# Minibinder mutants against a secreted protein from Legionellales

Target, a secreted protein from Legionellales: MKLKSLLFVCCLGLLTSAFAENRHFHPQANNPTAKAADAKSAAKSAKLPGYCEIEIINSSYDNVRVYGIFDDGTTLTPFNIYRYEGPHYVDLFYYGYCHAGMNLYIDTFSGYRIYSGYTYVNHTVQIVPYLTNKAKVEITAK

Starting binder: VHPFNIDDPERARRVSKFMRELAKNPDDPGLKDRLAATMSPEDREHFLAEADFREEYLRSGGDKEAALAAVERARAQ

All structures and mutation effects were computed, not measured in experiments.

## G62A

With G62A, the binder's predicted association with the target deteriorated sharply. Binder loop residue Gly62 had only grazed target Ala37, yet the mutant had no reliable pose. The loop may have needed glycine's backbone freedom.

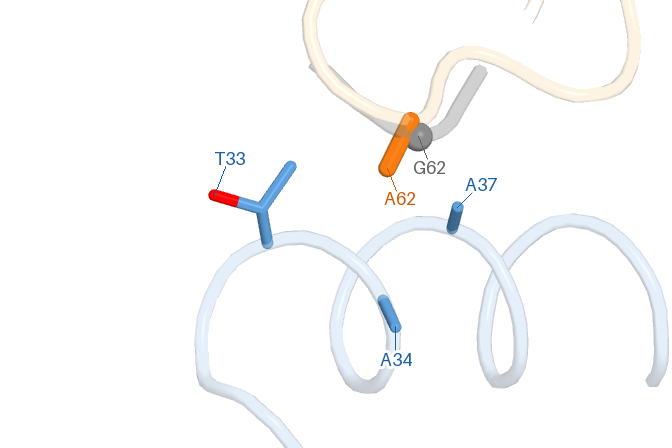
G62A overlaid on the earlier pose near target Thr33, Ala34 and Ala37, with the old side chain gray, the new one orange and target residues blue. Throughout, dashed lines are the polar contacts of just the one model drawn; the discussion ignores those that don't recur across predictions.

## S16Y/K64L

Following S16Y/K64L, the modelled complex was far less stable. Binder Ser16 in helix 1 had brushed target Tyr97, His99 and Ala100, while Lys64 in helix 4 had rested against target Phe93. The mutant could not be placed reliably, and neither mutation could be singled out.

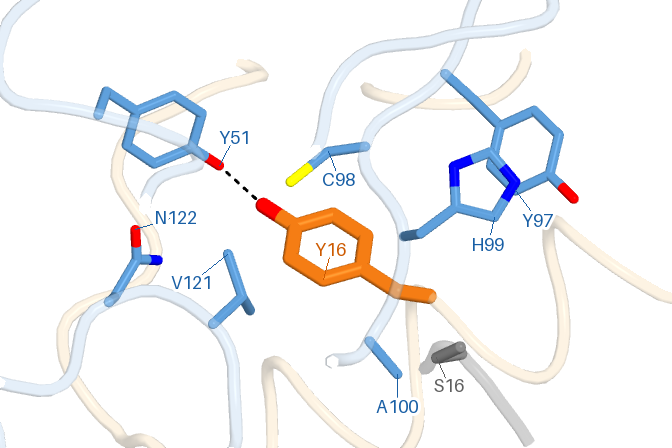
S16Y with target Tyr97, His99 and Ala100.

## F53L

The F53L mutant was predicted to bind more tightly than the starting design and became the reference. In binder helix 3, Phe53 had leaned on target Phe93, whereas the smaller leucine met target Tyr51 in a shifted pose. Binder Phe4 and Glu50 also reached Tyr51, and binder Ala23 replaced Arg54 against target Tyr97, so the gain may have come from the rearrangement.

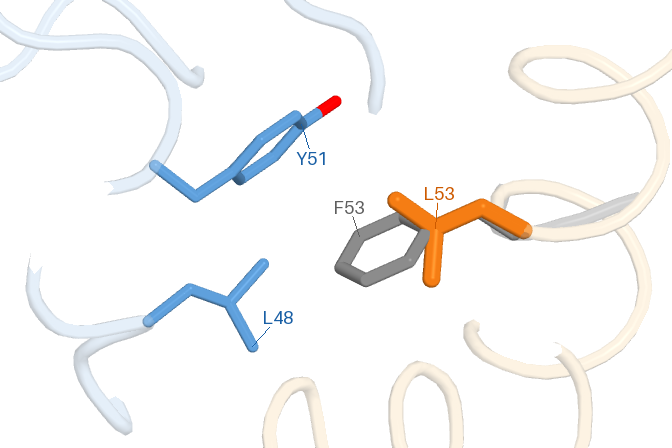
F53L with target Leu48 and Tyr51, the old binder overlaid on the new pose.

## A12L/E50I

Against the target, A12L/E50I was predicted to perform far worse than the reference. Binder Ala12 in helix 1 had lightly touched target Ala100 and Val121, and Glu50 in helix 3 had hydrogen-bonded to target Tyr51. Isoleucine cannot make that bond, but without a dependable pose the cause remained open.

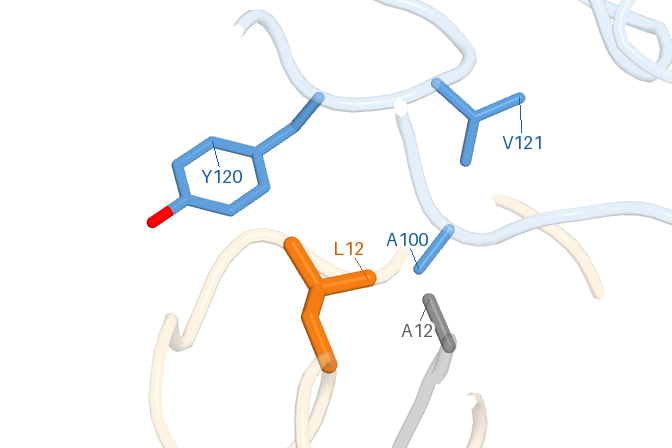
A12L with target Ala100, Tyr120 and Val121.

## I6Y/R20L

With I6Y/R20L, the predicted association improved, and both mutations were carried forward. Binder loop residue Tyr6 settled against target Val121, which isoleucine had only skimmed. In binder helix 1, Arg20 had lain against target Tyr97; Leu20 instead contacted target Asp72 and Tyr95 and hydrogen-bonded to Tyr97 through its backbone. Binder Glu10 and Ser16 gained hydrogen bonds to target Tyr120 and Tyr97, while contacts with target Tyr51 were lost. Together, the mutations seemingly seated helix 1 better.

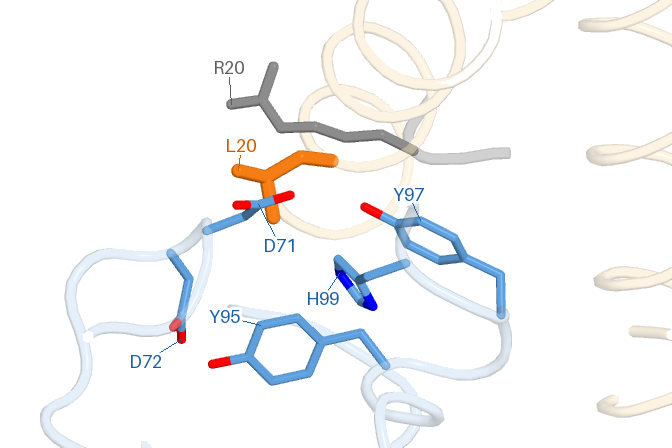
R20L with target Asp72, Tyr95 and Tyr97.

## R13F/A23S

Following R13F/A23S, the computed complex was much less stable, with no well-defined pose. In binder helix 1, Arg13 had contacted target Tyr118, and Ala23 had met target Tyr95 and shared a backbone hydrogen bond with target Ala34. Either the rigid ring or the added hydroxyl could have disturbed this face.

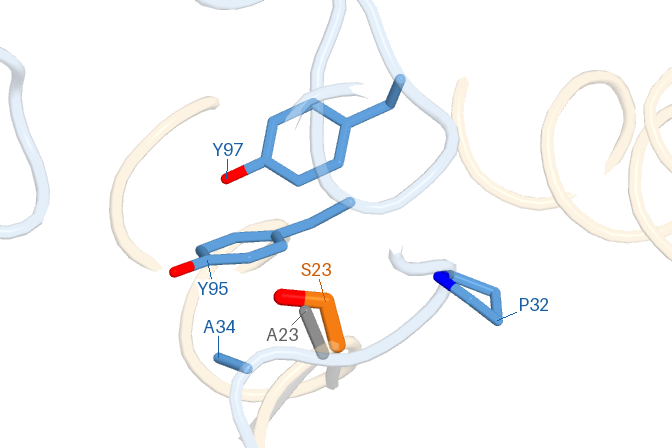
A23S overlaid on the earlier pose near target Ala34, Tyr95 and Tyr97.

## A12M/E65D

The A12M/E65D mutant was predicted to bind about as tightly as the reference and was not kept. Binder Met12 reached target Cys98, Ala100 and Val121, where alanine had only grazed Ala100. In binder helix 4, Asp65 brushed target Lys47, whereas glutamate had lacked a steady partner. The added packing brought no net benefit.

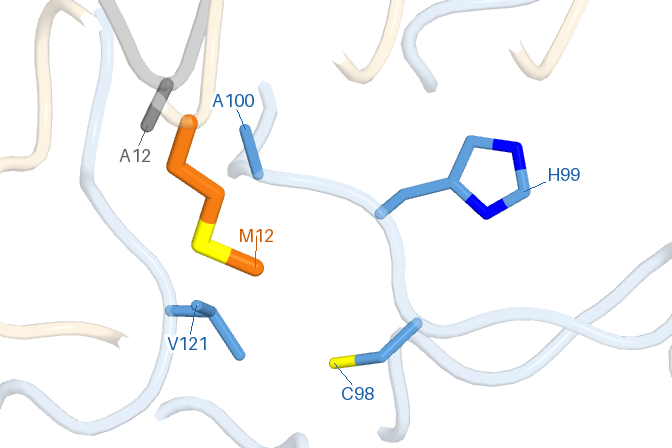
A12M with target Cys98, Ala100 and Val121.

## A23I

Against the target, A23I performed far worse than the reference in the predictions. Binder Ile23 contacted target Tyr95 and Tyr97 but lost alanine's backbone bond to target Ala34. Binder Leu20 gained contacts with target Asp71 and His99 yet lost its bond to Tyr97. The branched side chain was probably too bulky for so close an approach.

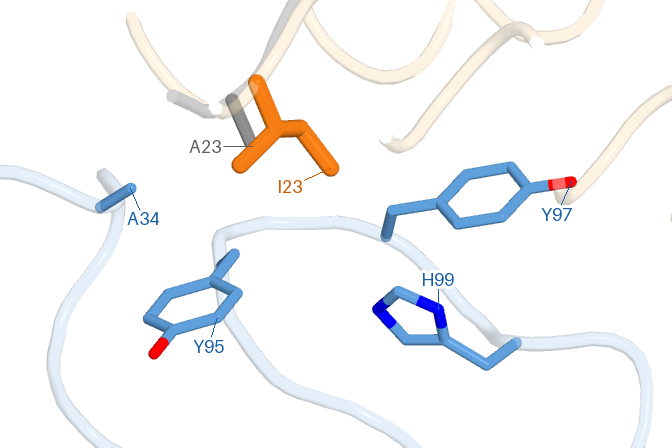
A23I with target Ala34, Tyr95 and Tyr97.

## A36L/L53F

With A36L/L53F, the modelled association improved, making this mutant the reference. Position 36 in binder helix 2 had no steady target contact before or after. Binder Leu53 had by now lost its partner, and restoring phenylalanine recovered packing against target Phe93. The pose shifted, bringing binder Phe4 onto target Pro49 and binder Tyr6 onto target Cys98. The preference at position 53 may therefore have depended on the surrounding sequence, although Leu36 could also have contributed.

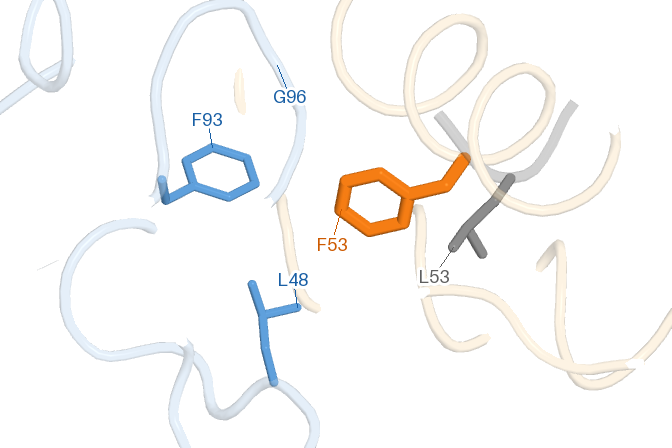
L53F with target Leu48, Phe93 and Gly96.

## Y57M/L68G

Following Y57M/L68G, the predicted complex was far less stable and its pose uncertain. Tyr57 in binder helix 3 had spanned target Pro32, Phe93 and Gly96, while Leu68 in helix 4 had skimmed target Lys47, Leu48 and Pro49. Losing the ring, weakening the helix with glycine, or both could explain this.

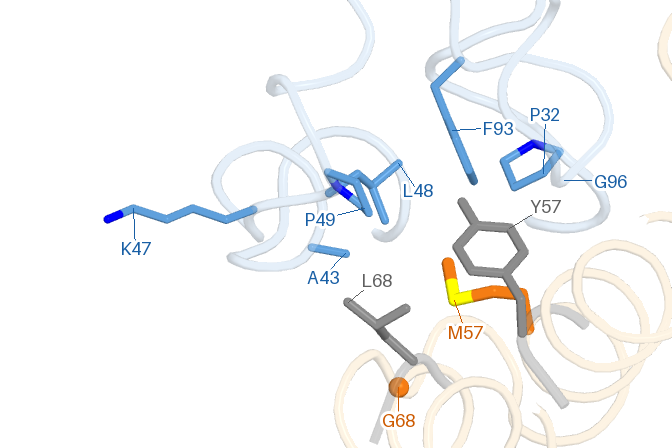
Y57M/L68G overlaid on the earlier pose near target Pro32, Leu48, Phe93 and Gly96.

## E65R

The E65R mutant was expected to bind about as tightly as the reference, which was retained. Binder Glu65 had grazed target Ala46, and arginine merely brushed target Lys44. Charge apparently mattered little at this peripheral position.

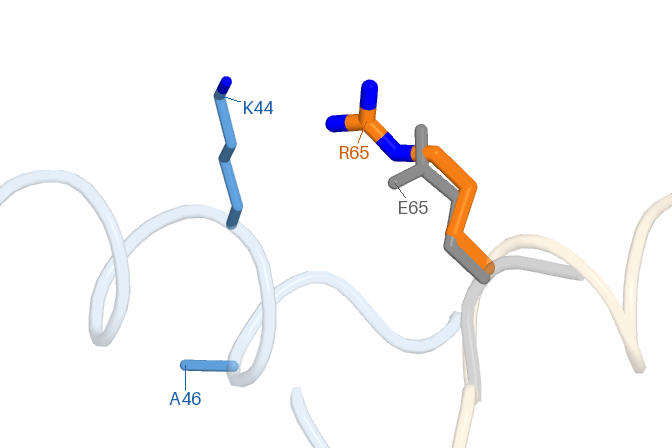
E65R with target Lys44 and Ala46.

## M19L/K64G

Against the target, M19L/K64G was computed to perform much worse than the reference, with no trustworthy pose. Met19 in binder helix 1 had rested on target Tyr97, and binder Lys64 on target Phe93. Both mutants lacking Lys64 fared badly, suggesting that its long chain suited that ring, but each carried a second mutation.

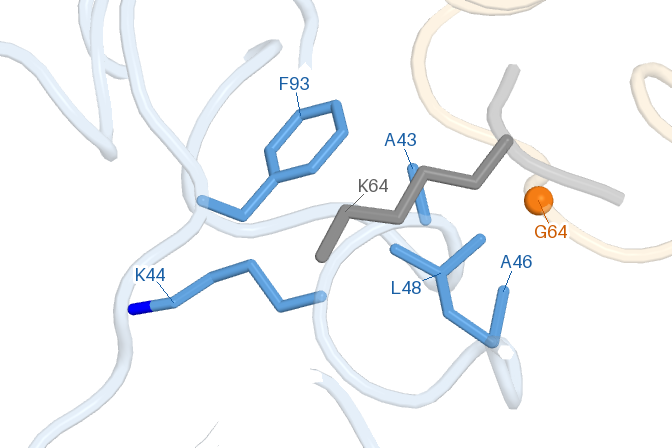
K64G overlaid on the earlier pose near target Lys44, Leu48 and Phe93.

## L58F

With L58F, the predicted association held about level, and the mutation was not kept. Leu58 in binder helix 3 had hardly reached target Thr33, while phenylalanine lay against target Tyr95 and Gly96. The contacts did not explain why this brought no gain.

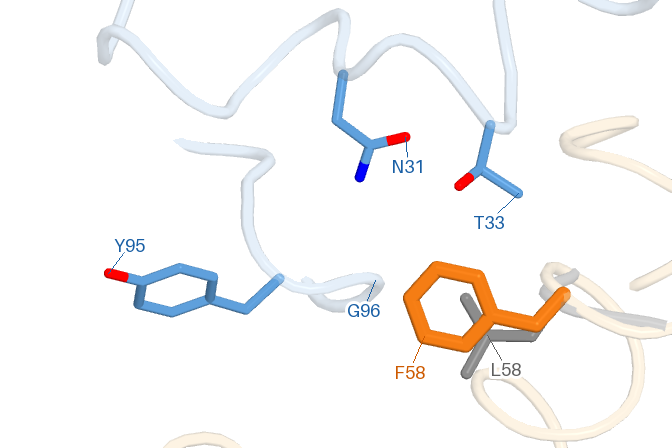
L58F with target Thr33, Tyr95 and Gly96.

## E10W/R13W

Following E10W/R13W, the modelled complex was far less stable and had no clear pose. In binder helix 1, Glu10 had hydrogen-bonded to target Tyr120, and Arg13 had lain against target Tyr118. Those tyrosines may accommodate flexible polar chains better than two bulky indoles.

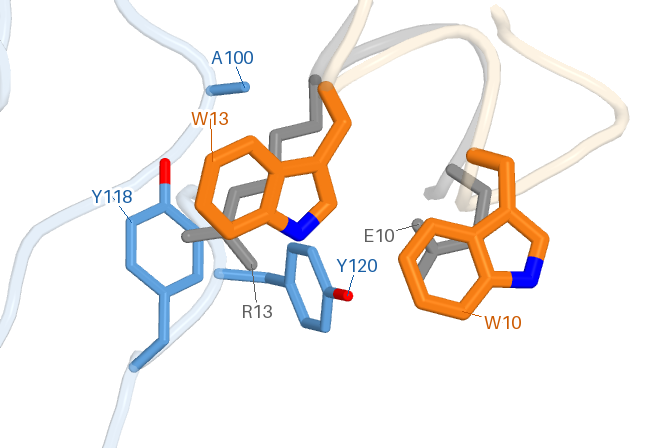
E10W/R13W overlaid on the earlier pose near target Ala100, Tyr118 and Tyr120.

## S16D

The S16D mutant was predicted to bind far less tightly than the reference. Binder Ser16 had nestled against target Ala100, hydrogen-bonding to its backbone and, through its own backbone, to target Tyr97. Aspartate instead bonded to target Tyr105 and Ser116 in a different pose. The original site probably could not accept a larger, charged group.

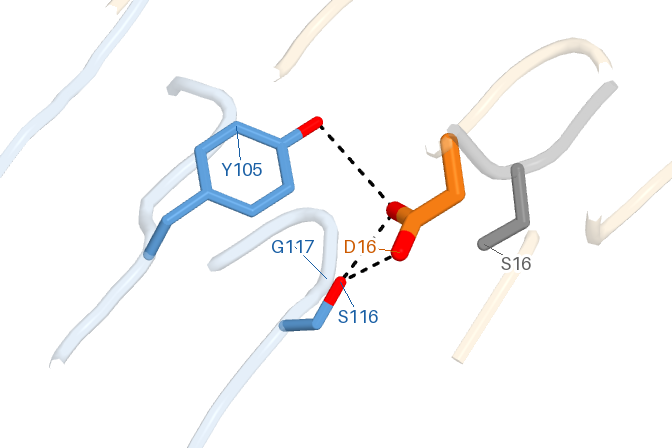
S16D with target Tyr105 and Ser116, the old binder overlaid on the new pose.

## F4L/G61H

Against the target, F4L/G61H was predicted to perform far worse than the reference and could not be placed reliably. Binder loop residue Phe4 had covered target Leu48, Pro49 and Cys98, while Gly61, in another binder loop, had no lasting contact. Leucine may have underfilled that nonpolar patch, or histidine may have strained its loop.

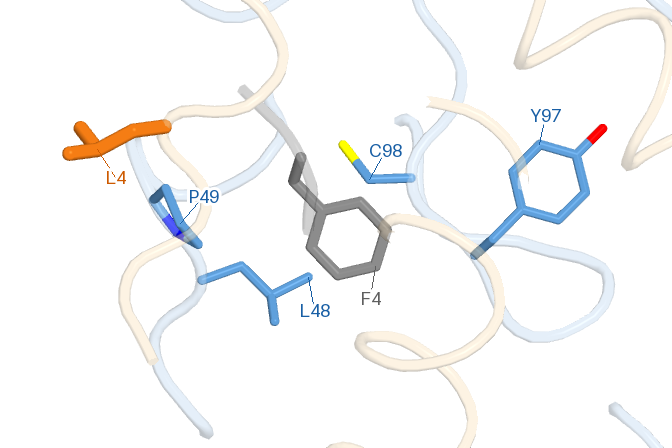
F4L overlaid on the earlier pose near target Leu48, Pro49 and Cys98.

## Y6Q/F53M

With Y6Q/F53M, the computed association deteriorated greatly. Binder Gln6 kept tyrosine's contact with target Val121 but not Cys98, while binder Met53 still met target Phe93. Binder Phe4 traded target Pro49 for Phe93, and binder Glu10 lost its bond to target Tyr120. Flexible chains perhaps held the interface less firmly than rings.

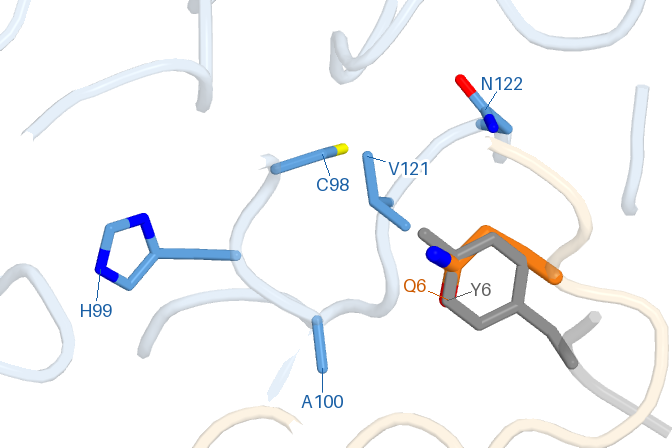
Y6Q with target Cys98 and Val121.

## F4Y/F53S

Following F4Y/F53S, the predicted complex was less stable. Neither new binder residue made steady contact, whereas the phenylalanines had covered target Leu48, Pro49, Cys98 and Phe93. In the shifted pose, binder His2 met target Asn122 and binder Glu65 met target Leu48, apparently too little to compensate.

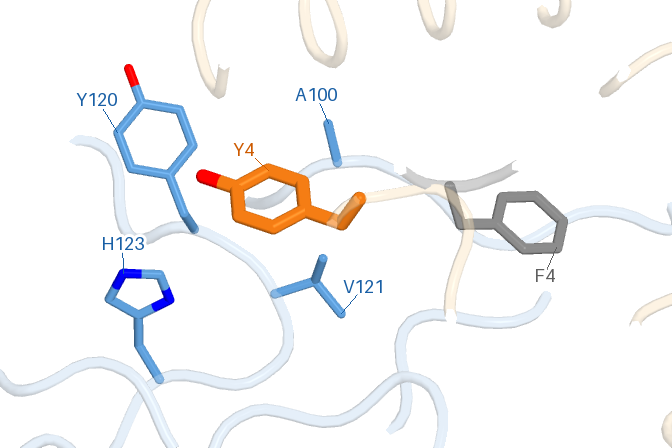
F4Y with target Ala100, Tyr120 and Val121, the old binder overlaid on the new pose.

## S16P/A49W

The S16P/A49W mutant was predicted to bind much less tightly than the reference. Binder Pro16 still touched target Ala100 but lacked serine's hydrogen bonds, while position 49 in binder helix 3 had no steady contact either way. The pose shifted, parting binder Tyr6, Glu10 and Arg13 from target Cys98, Tyr120 and Tyr118, respectively. Proline plausibly distorted helix 1, though it was not tested alone.

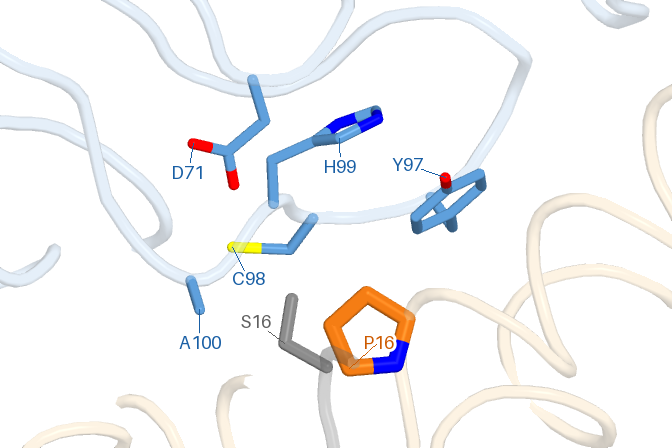
S16P with target Tyr97, His99 and Ala100.

## The best design and what the target favored

The best design carried I6Y/R20L/A36L, with position 53 back at phenylalanine. It was predicted to bind far better than the start, with a confidently modelled interface.

Final binder: VHPFNYDDPERARRVSKFMLELAKNPDDPGLKDRLLATMSPEDREHFLAEADFREEYLRSGGDKEAALAAVERARAQ

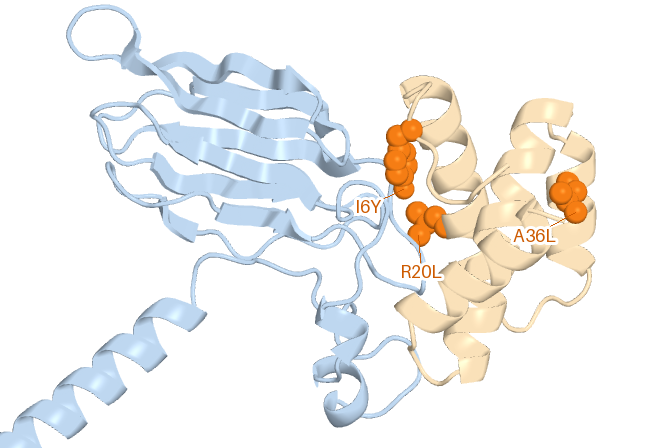
The whole final complex, target pale blue and binder pale orange, with side chains that differ from the start as orange spheres.

The predictions favored aromatic residues at binder positions 4 and 6, against target Leu48, Pro49, Cys98 and Val121. Around target Phe93 and Gly96, they favored the binder's Phe53 and Tyr57 rings and the long chains of Arg54 and Lys64, although leucine did better at position 53 in the starting sequence. Along binder helix 1, Pro9 and the flexible, polar Glu10 and Arg13 faced target Tyr120 and Tyr118. The binder's small, neutral Ser16 bonded to target Ala100, while its hydrophobic Met19, Leu20 and small Ala23 covered target Tyr95 and Tyr97.

The predictions argued most directly against aspartate at binder position 16, branched bulk at 23 and replacing Gly62, each tested alone; most other preferences were inferred from paired mutations or contacts. Extra packing at binder positions 12 and 58 and a charge reversal at 65 brought no predicted gain.